# Side-chain substitutions in a minibinder against an HxlR-type protein

The surface covered by the binder spans helices, strands and loops of a bacterial HTH hxlR-type domain-containing protein. It is rich in arginine and lysine, with proline, valine and tyrosine providing less polar patches among the charges. All structures and binding effects described here are computed predictions, and none has been measured.

Target sequence: MKKIYNIGVEATMDVIGGKWKPIILCNLRHNPSRPGELRRQIPGISQKMLTQQLRELEIDNIIVRKVYNQVPPKVEYSLSPYGETLNGLLDILCSWGEGHVQTLKSMGEEVQVLE

Starting minibinder, 64 residues: PKHLTDEELDELWDKYFGEEGEGKPTKEELKAAAETAGIDPENLSEKELIDAIYDQVEERKYRQ

The predicted pose of the binder on its target:
């Protein structure tokens, strides 16, 4: 069936939209990660939400799931080659977010971005 | 079927990594959780046990 977008950003949001997907992708940019490692790196995400988000990103071919055949099995997620094309966009999102936090600080908010 | 639900995983997570409240899980509790998840806890560190529990449950859910 034909899918029609009104503007290109709608297609972008279909792939990386929501609170968690850009955050997951930013963590995967650094290193391949096990599910538990991602959960530790993303405070506040539930197991249900993490599993759902990862599955959607895999279906869209943004991340790759690798199972190491050992006992117990080891699972790692990483960016696919296609997912790596998002790195420039993710950089811009992070930079804008950092600037936004500085604006909030100038307005008296108690906020910070951790390193 | 004997699969941990997402809620059960969240409970295990909070029990073993939670920093709110009075206590932290013992190594014995982690080993019991590993056995519940079907993981042999012998010769695994605390971190290895937690990662293995998570991987095993995620793998089981993924394959359903």
């Amino acid at each position: 069936m034909k899918k029609i977008y009104n503007i290109g950003v709608e297609a972008t949001m279909d792939v990386i939209g929501g609170k968690w997907k850009p955050i997951i992708l930013c963590n995967l940019r650094h290193n391949p990660s096990r599910p538990g490692e991602l959960r530790r790196q993303i405070p506040g995400i539930s197991q249900k939400m993490l599993t759902q988000q990862l599955r959607e990103l895999e279906i869209d071919n943004i991340i790759v799931r690798k199972v190491y055949n050992q006992v117990p099995p080891k699972v790692e997620y990483s960016l696919s080659p296609y997912g790596e094309t998002l790195n420039g966009l993710l950089d811009i999102l992070c930079s804008w977010g950092e600037g936004h936090v500085q604006t909030l600080k100038s307005m008296g908010e108690e906020v910070q971005v951790l390193e | 079927p004997k699969h941990l639900t997402d809620e059960e995983l969240d409970e295990l997570w909070d029990k073993y990594f939670g920093e709110e409240g009075e206590g932290k899980p013992t190594k014995e509790e982690l080993k019991a959780a590993a056995e519940t998840a079907g993981i042999d806890p012998e010769n695994l560190s605390e971190k290895e046990l937690i990662d293995a529990i998570y991987d095993q449950v995620e793998e089981r859910k993924y394959r359903q």

The binder's first helix lies against target R39, R40 and Q47, while its third helix reaches across target R34, P35, R65, V75 and Y77. Each design is made from and compared with the baseline, the best design so far, which is initially the starting sequence.

## 1. E58D

E58D leaves the design about as likely to bind, by the model, and is not retained. In helix 3, aspartate reproduces the glutamate's salt bridge with target R65, hydrogen bond to Y77 and packing against P35 and Y77. Either acid appears long enough to reach these partners.

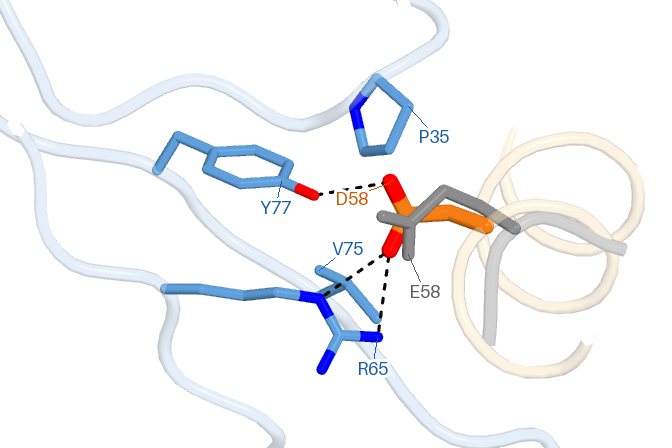
E58D is shown near target P35, R65 and Y77, with the old side chain gray, the new one orange and target residues blue. In every panel, a dashed line is a polar contact in that particular model; the text follows the consensus of the predictions, so the two can differ.

## 2. D10E, Y54M and D55S

With D10E, Y54M and D55S, predicted binding is far less likely. In the baseline, binder D10 and D55 form salt bridges with target R39 and R34, respectively, and binder Y54 hydrogen-bonds to target R39. The variant cannot be placed reliably, and no single substitution can be blamed.

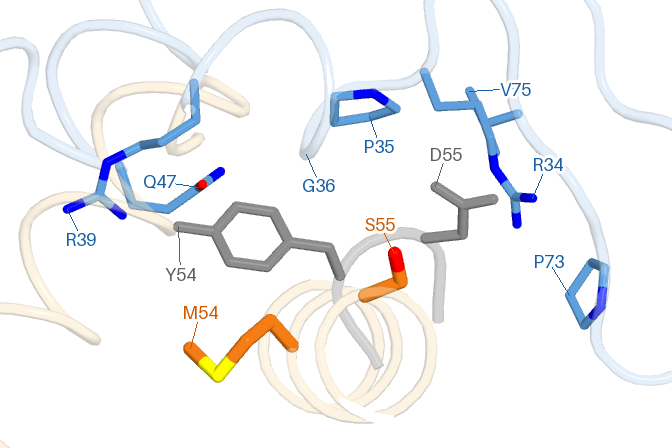
D55S and Y54M are overlaid on the baseline pose beside target R34, R39 and V75.

## 3. I39R, E58D and E59D

Combining I39R, E58D and E59D makes the design less likely to bind, by the model. Binder loop residue I39 originally grazes target P72, and both glutamates pair with target R65. The new contacts are uncertain, but since E58D alone is tolerated, the other substitutions or their combination with it are the likelier cause.

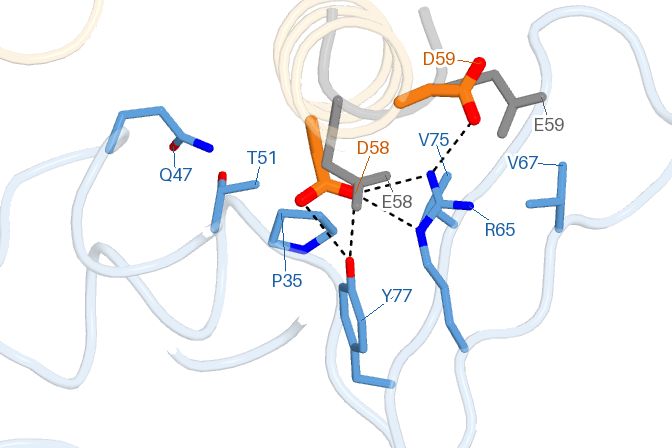
E58D and E59D appear with target P35, R65 and Y77.

## 4. D55Y and E59D

The model finds binding far less likely after D55Y and E59D. Tyrosine cannot replace the charge that binder D55 offers target R34, and shortening binder E59 may strain its salt bridge with target R65. Both explanations are inferences, as no dependable pose emerges.

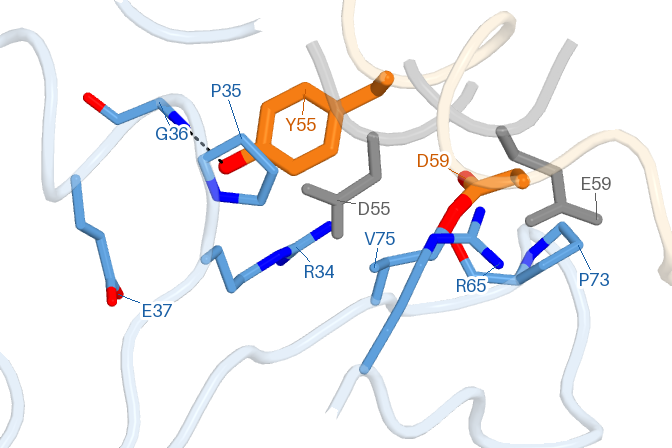
D55Y and E59D are drawn among target R34, R65 and V75.

## 5. E59D and Y62T

E59D with Y62T also gives a design far less likely to bind, by the model. Binder Y62 rests against target E58 and R65 and hydrogen-bonds to that glutamate, a reach threonine probably lacks. The variant's placement is unresolved, however, and E59D may contribute.

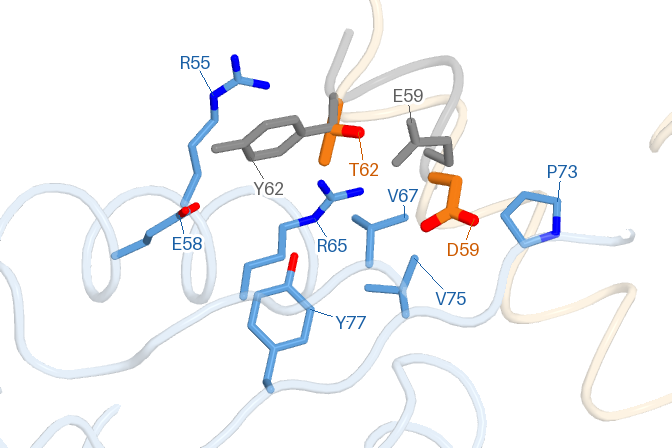
Y62T and E59D are superimposed on the baseline pose near target R55, E58 and R65.

## 6. D10R and Y62F

D10R and Y62F sharply lower the predicted likelihood of binding. Arginine puts a positive charge where binder D10 pairs with target R39, while phenylalanine lacks the hydroxyl that bonds to target E58. Either could matter, and there is no trustworthy structure to distinguish them.

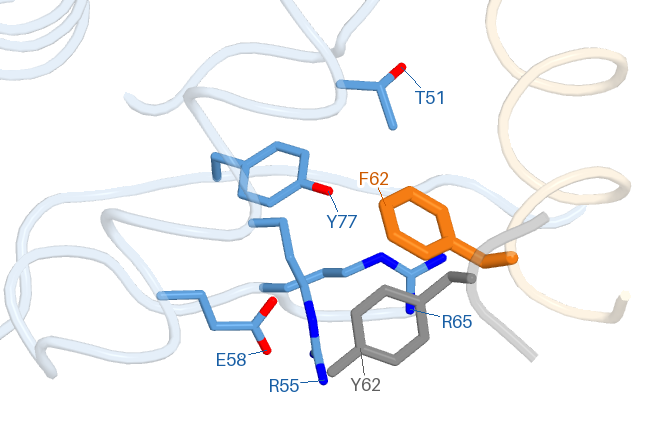
Y62F is shown beside target R55, E58 and R65.

## 7. L9M, D10E and E59R

A design carrying L9M, D10E and E59R is far less likely to bind, by the model, so the starting sequence remains the baseline. Binder L9 and D10 originally contact target Q47, and E59R reverses a charge facing target R65. Repulsion is plausible, although the pose is uncertain and the effects cannot be separated.

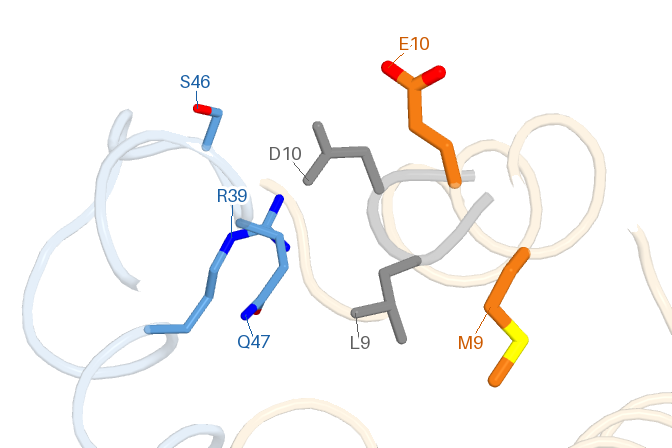
D10E and L9M are laid onto the baseline pose by target R39, S46 and Q47.

## 8. D10E, W13L and E58D

Together, D10E, W13L and E58D make the design more likely to bind, by the model, and all enter the baseline. Binder D58 preserves the glutamate's contacts, but those of helix 1 are rearranged. Whereas binder W13 covers target G36, R39 and R40, the smaller leucine lies against target Q47, which binder L9 no longer touches.

Binder E10 now rests on target Q47 and K48. The salt bridge with target R39 and hydrogen bond to the Q47 backbone pass from binder position 10 to D14, which also meets target S46. Because E58D alone changes little, this rearrangement may explain the gain.

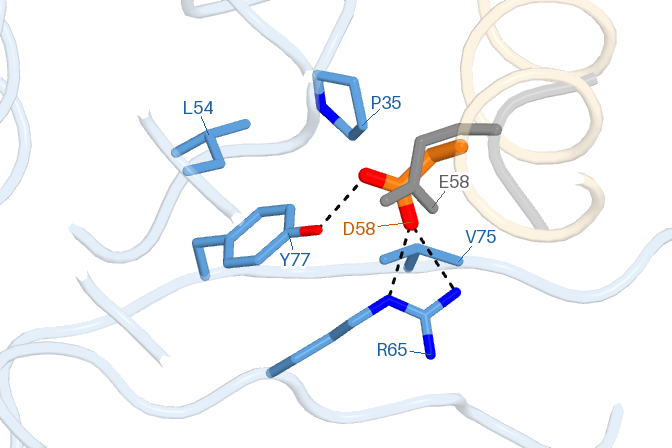
E58D is drawn with target P35, R65, V75 and Y77.

## 9. D14T and D55Y

D14T and D55Y make predicted binding far less likely, and both are discarded. They remove the acids paired with target R39 and R34, respectively. Losing charge complementarity on both helices could account for the result, though the new geometry is unknown.

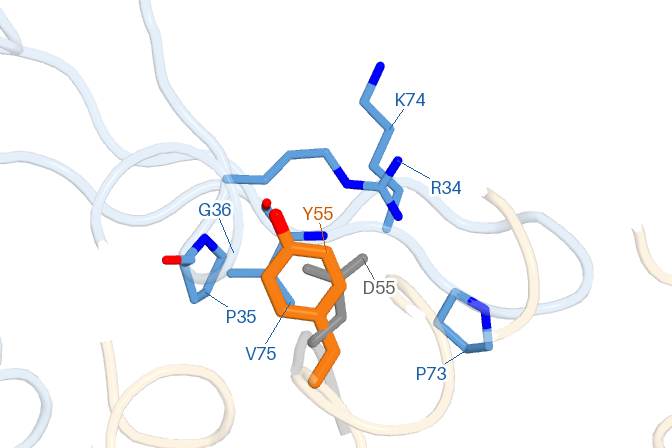
D55Y is overlaid on the baseline pose beside target R34, K74 and V75.

## 10. E59I and K61A

With E59I and K61A, the design is more likely to bind, by the model, and becomes the baseline. Binder position 59 exchanges its salt bridge with target R65 for nonpolar contact with P73 and V75, while binder D58 still pairs with that arginine. Binder K61 lies against target T51, whereas alanine only brushes T51 and R55; binder E10 also loses contact with target K48. Hydrophobic packing and removal of a lysine near a basic surface could each help.

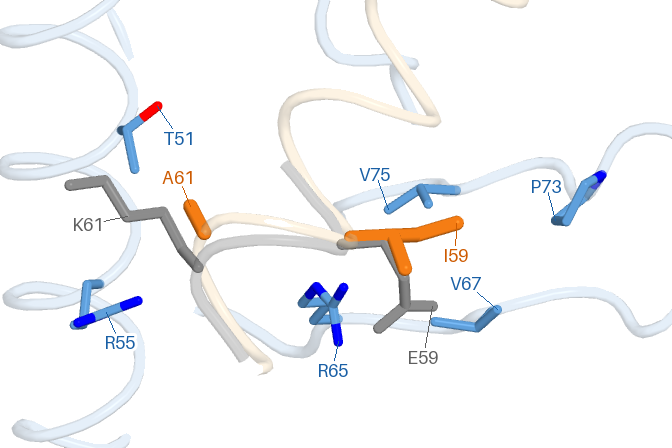
E59I and K61A appear among target T51, R55, R65, P73 and V75.

## 11. D51K and A52Y

D51K and A52Y leave the design far less likely to bind, by the model. Lysine replaces the acid paired with target R40, and tyrosine adds bulk where binder A52 meets target P72. Repulsion and crowding are reasonable suspects, but no reliable pose supports either.

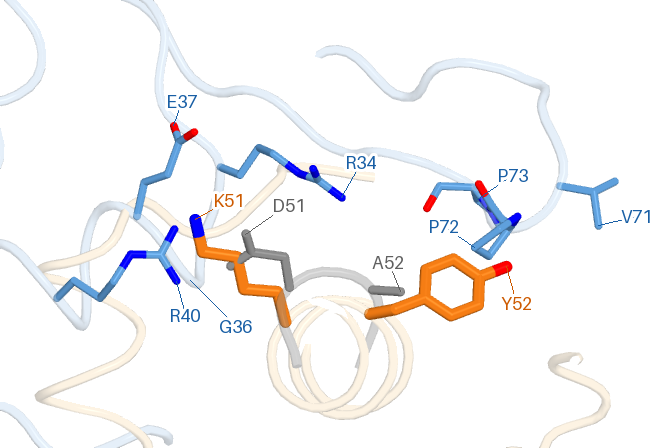
D51K and A52Y are shown with target R34, R40 and P72.

## 12. I59L

I59L scarcely alters the predicted likelihood of binding, so isoleucine stays. Leucine keeps the contacts with target P73 and V75 and adds V67, while binder Y54 gains contact with target L50. The patch appears to accept either aliphatic shape.

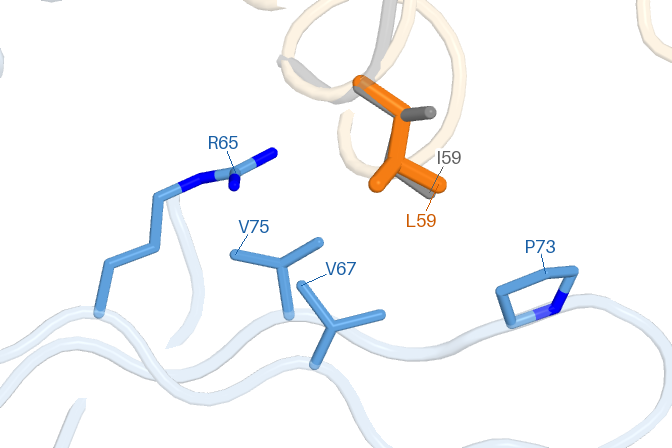
I59L is drawn beside target V67, P73 and V75.

## 13. E10V and D55E

After E10V and D55E, the design is less likely to bind, by the model. Valine still touches target Q47. Binder E55 retains the salt bridge with target R34 and packing against K74 and V75, adding contacts with P35 and P73 and a hydrogen bond to the V75 backbone. These contacts do not explain the decline.

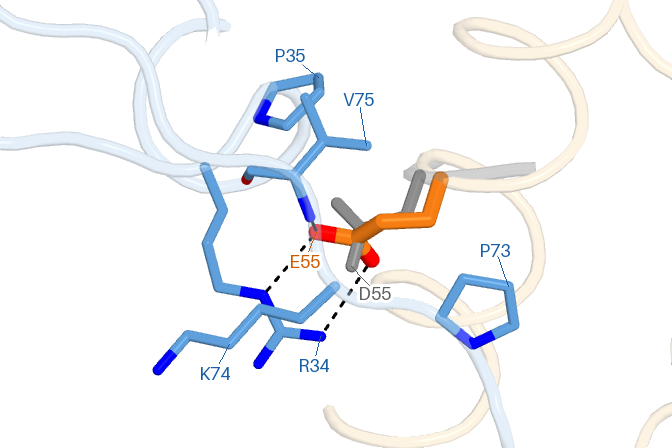
D55E appears with target R34, P35, P73, K74 and V75.

## 14. Y54W and D58Q

The model rates a design with Y54W and D58Q about as likely to bind as the baseline, which stands. Tryptophan covers target P35, G36, R39 and Q47, as tyrosine does. Glutamine hydrogen-bonds to target R65 and Y77 but loses the aspartate's salt bridge and packing. Among other shifts, binder E10 gains a salt bridge with target K48 while binder D14 loses its bridge with target R39, so gains and losses may cancel.

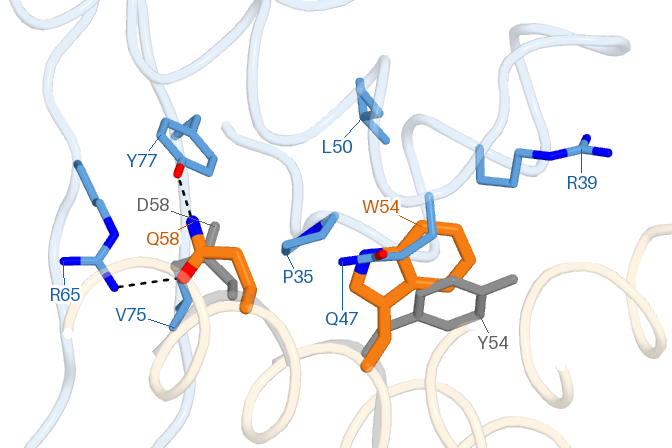
Y54W and D58Q are shown among target P35, R39, Q47, R65 and Y77.

## 15. K47G

K47G makes predicted binding no more or less likely and is not adopted. It removes a positive charge close to target R40, but glycine makes no lasting target contact; binder D51 meanwhile gains contact with target R34. The apparent repulsion probably costs little.

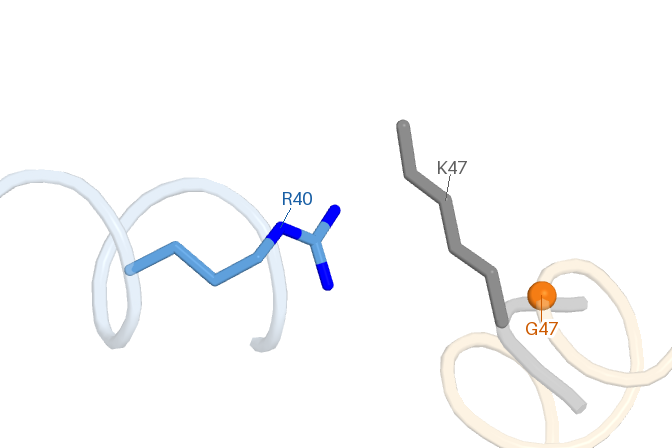
K47G is drawn next to target R40.

## 16. Y62I

Y62I leaves the modelled likelihood of binding essentially unchanged, and tyrosine is kept. Isoleucine loses the hydrogen bond and packing with target E58 but lies against target R55 and R65. That hydrogen bond therefore seems dispensable in this background.

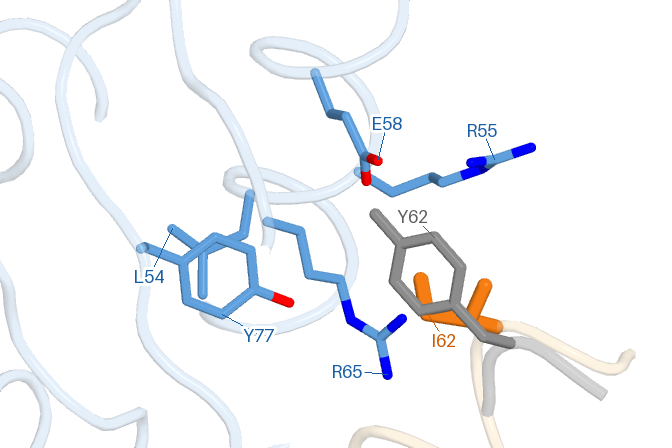
Y62I appears beside target R55, E58 and R65.

## 17. Y54A

Y54A makes the design far more likely to bind, by the model, and is carried forward. The tyrosine in helix 3 contacts target P35, G36, R39 and Q47, whereas alanine touches only P35. The gain belongs to this substitution, yet the contacts alone do not explain it. A small, helix-favoring residue may let the binder settle more comfortably against the target. This would fit the absence of improvement with the larger methionine and tryptophan, although neither is tested alone.

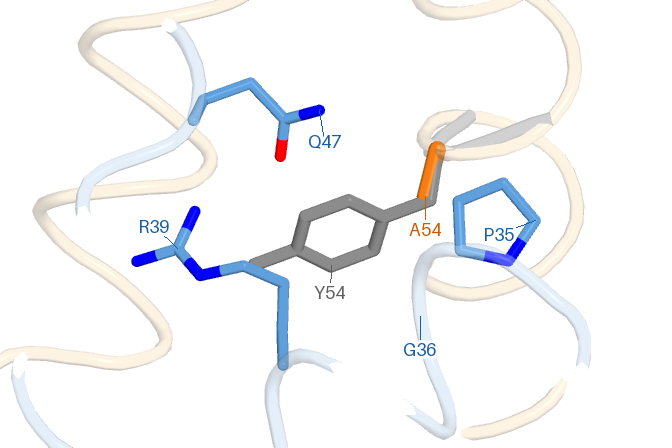
Y54A is shown with target P35, G36, R39 and Q47.

## The resulting interface

Design 17 is the best overall and is far more likely to bind than the starting sequence, by the model. It carries D10E, W13L, Y54A, E58D, E59I and K61A.

Final sequence: PKHLTDEELEELLDKYFGEEGEGKPTKEELKAAAETAGIDPENLSEKELIDAIADQVDIRAYRQ

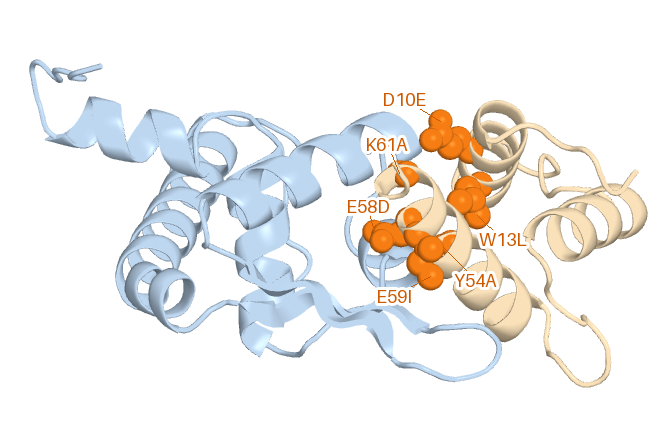
The final complex shows the target in pale blue and the binder in pale orange, with substituted side chains as orange spheres.

The predictions favor a binder that meets this target's arginines with acids: binder D14 with target R39, D51 with R40, D55 with R34 and D58 with R65. Position 58 also accepts glutamate, and glutamine when accompanied by Y54W. Around these pairs, binder E10, L13 and V57 lie against target Q47, and binder F17 covers target G36, R39 and R40.

The clearest predicted preference is for a small side chain at binder position 54, facing target P35. Isoleucine or leucine suits position 59, over target P73 and V75, and either tyrosine or isoleucine serves at position 62, beside target R65. The predictions argue against a bulky aromatic residue at position 54, against replacing binder D55, and against turning arginine-facing acids into positive residues, although the last two cautions rest on combined substitutions.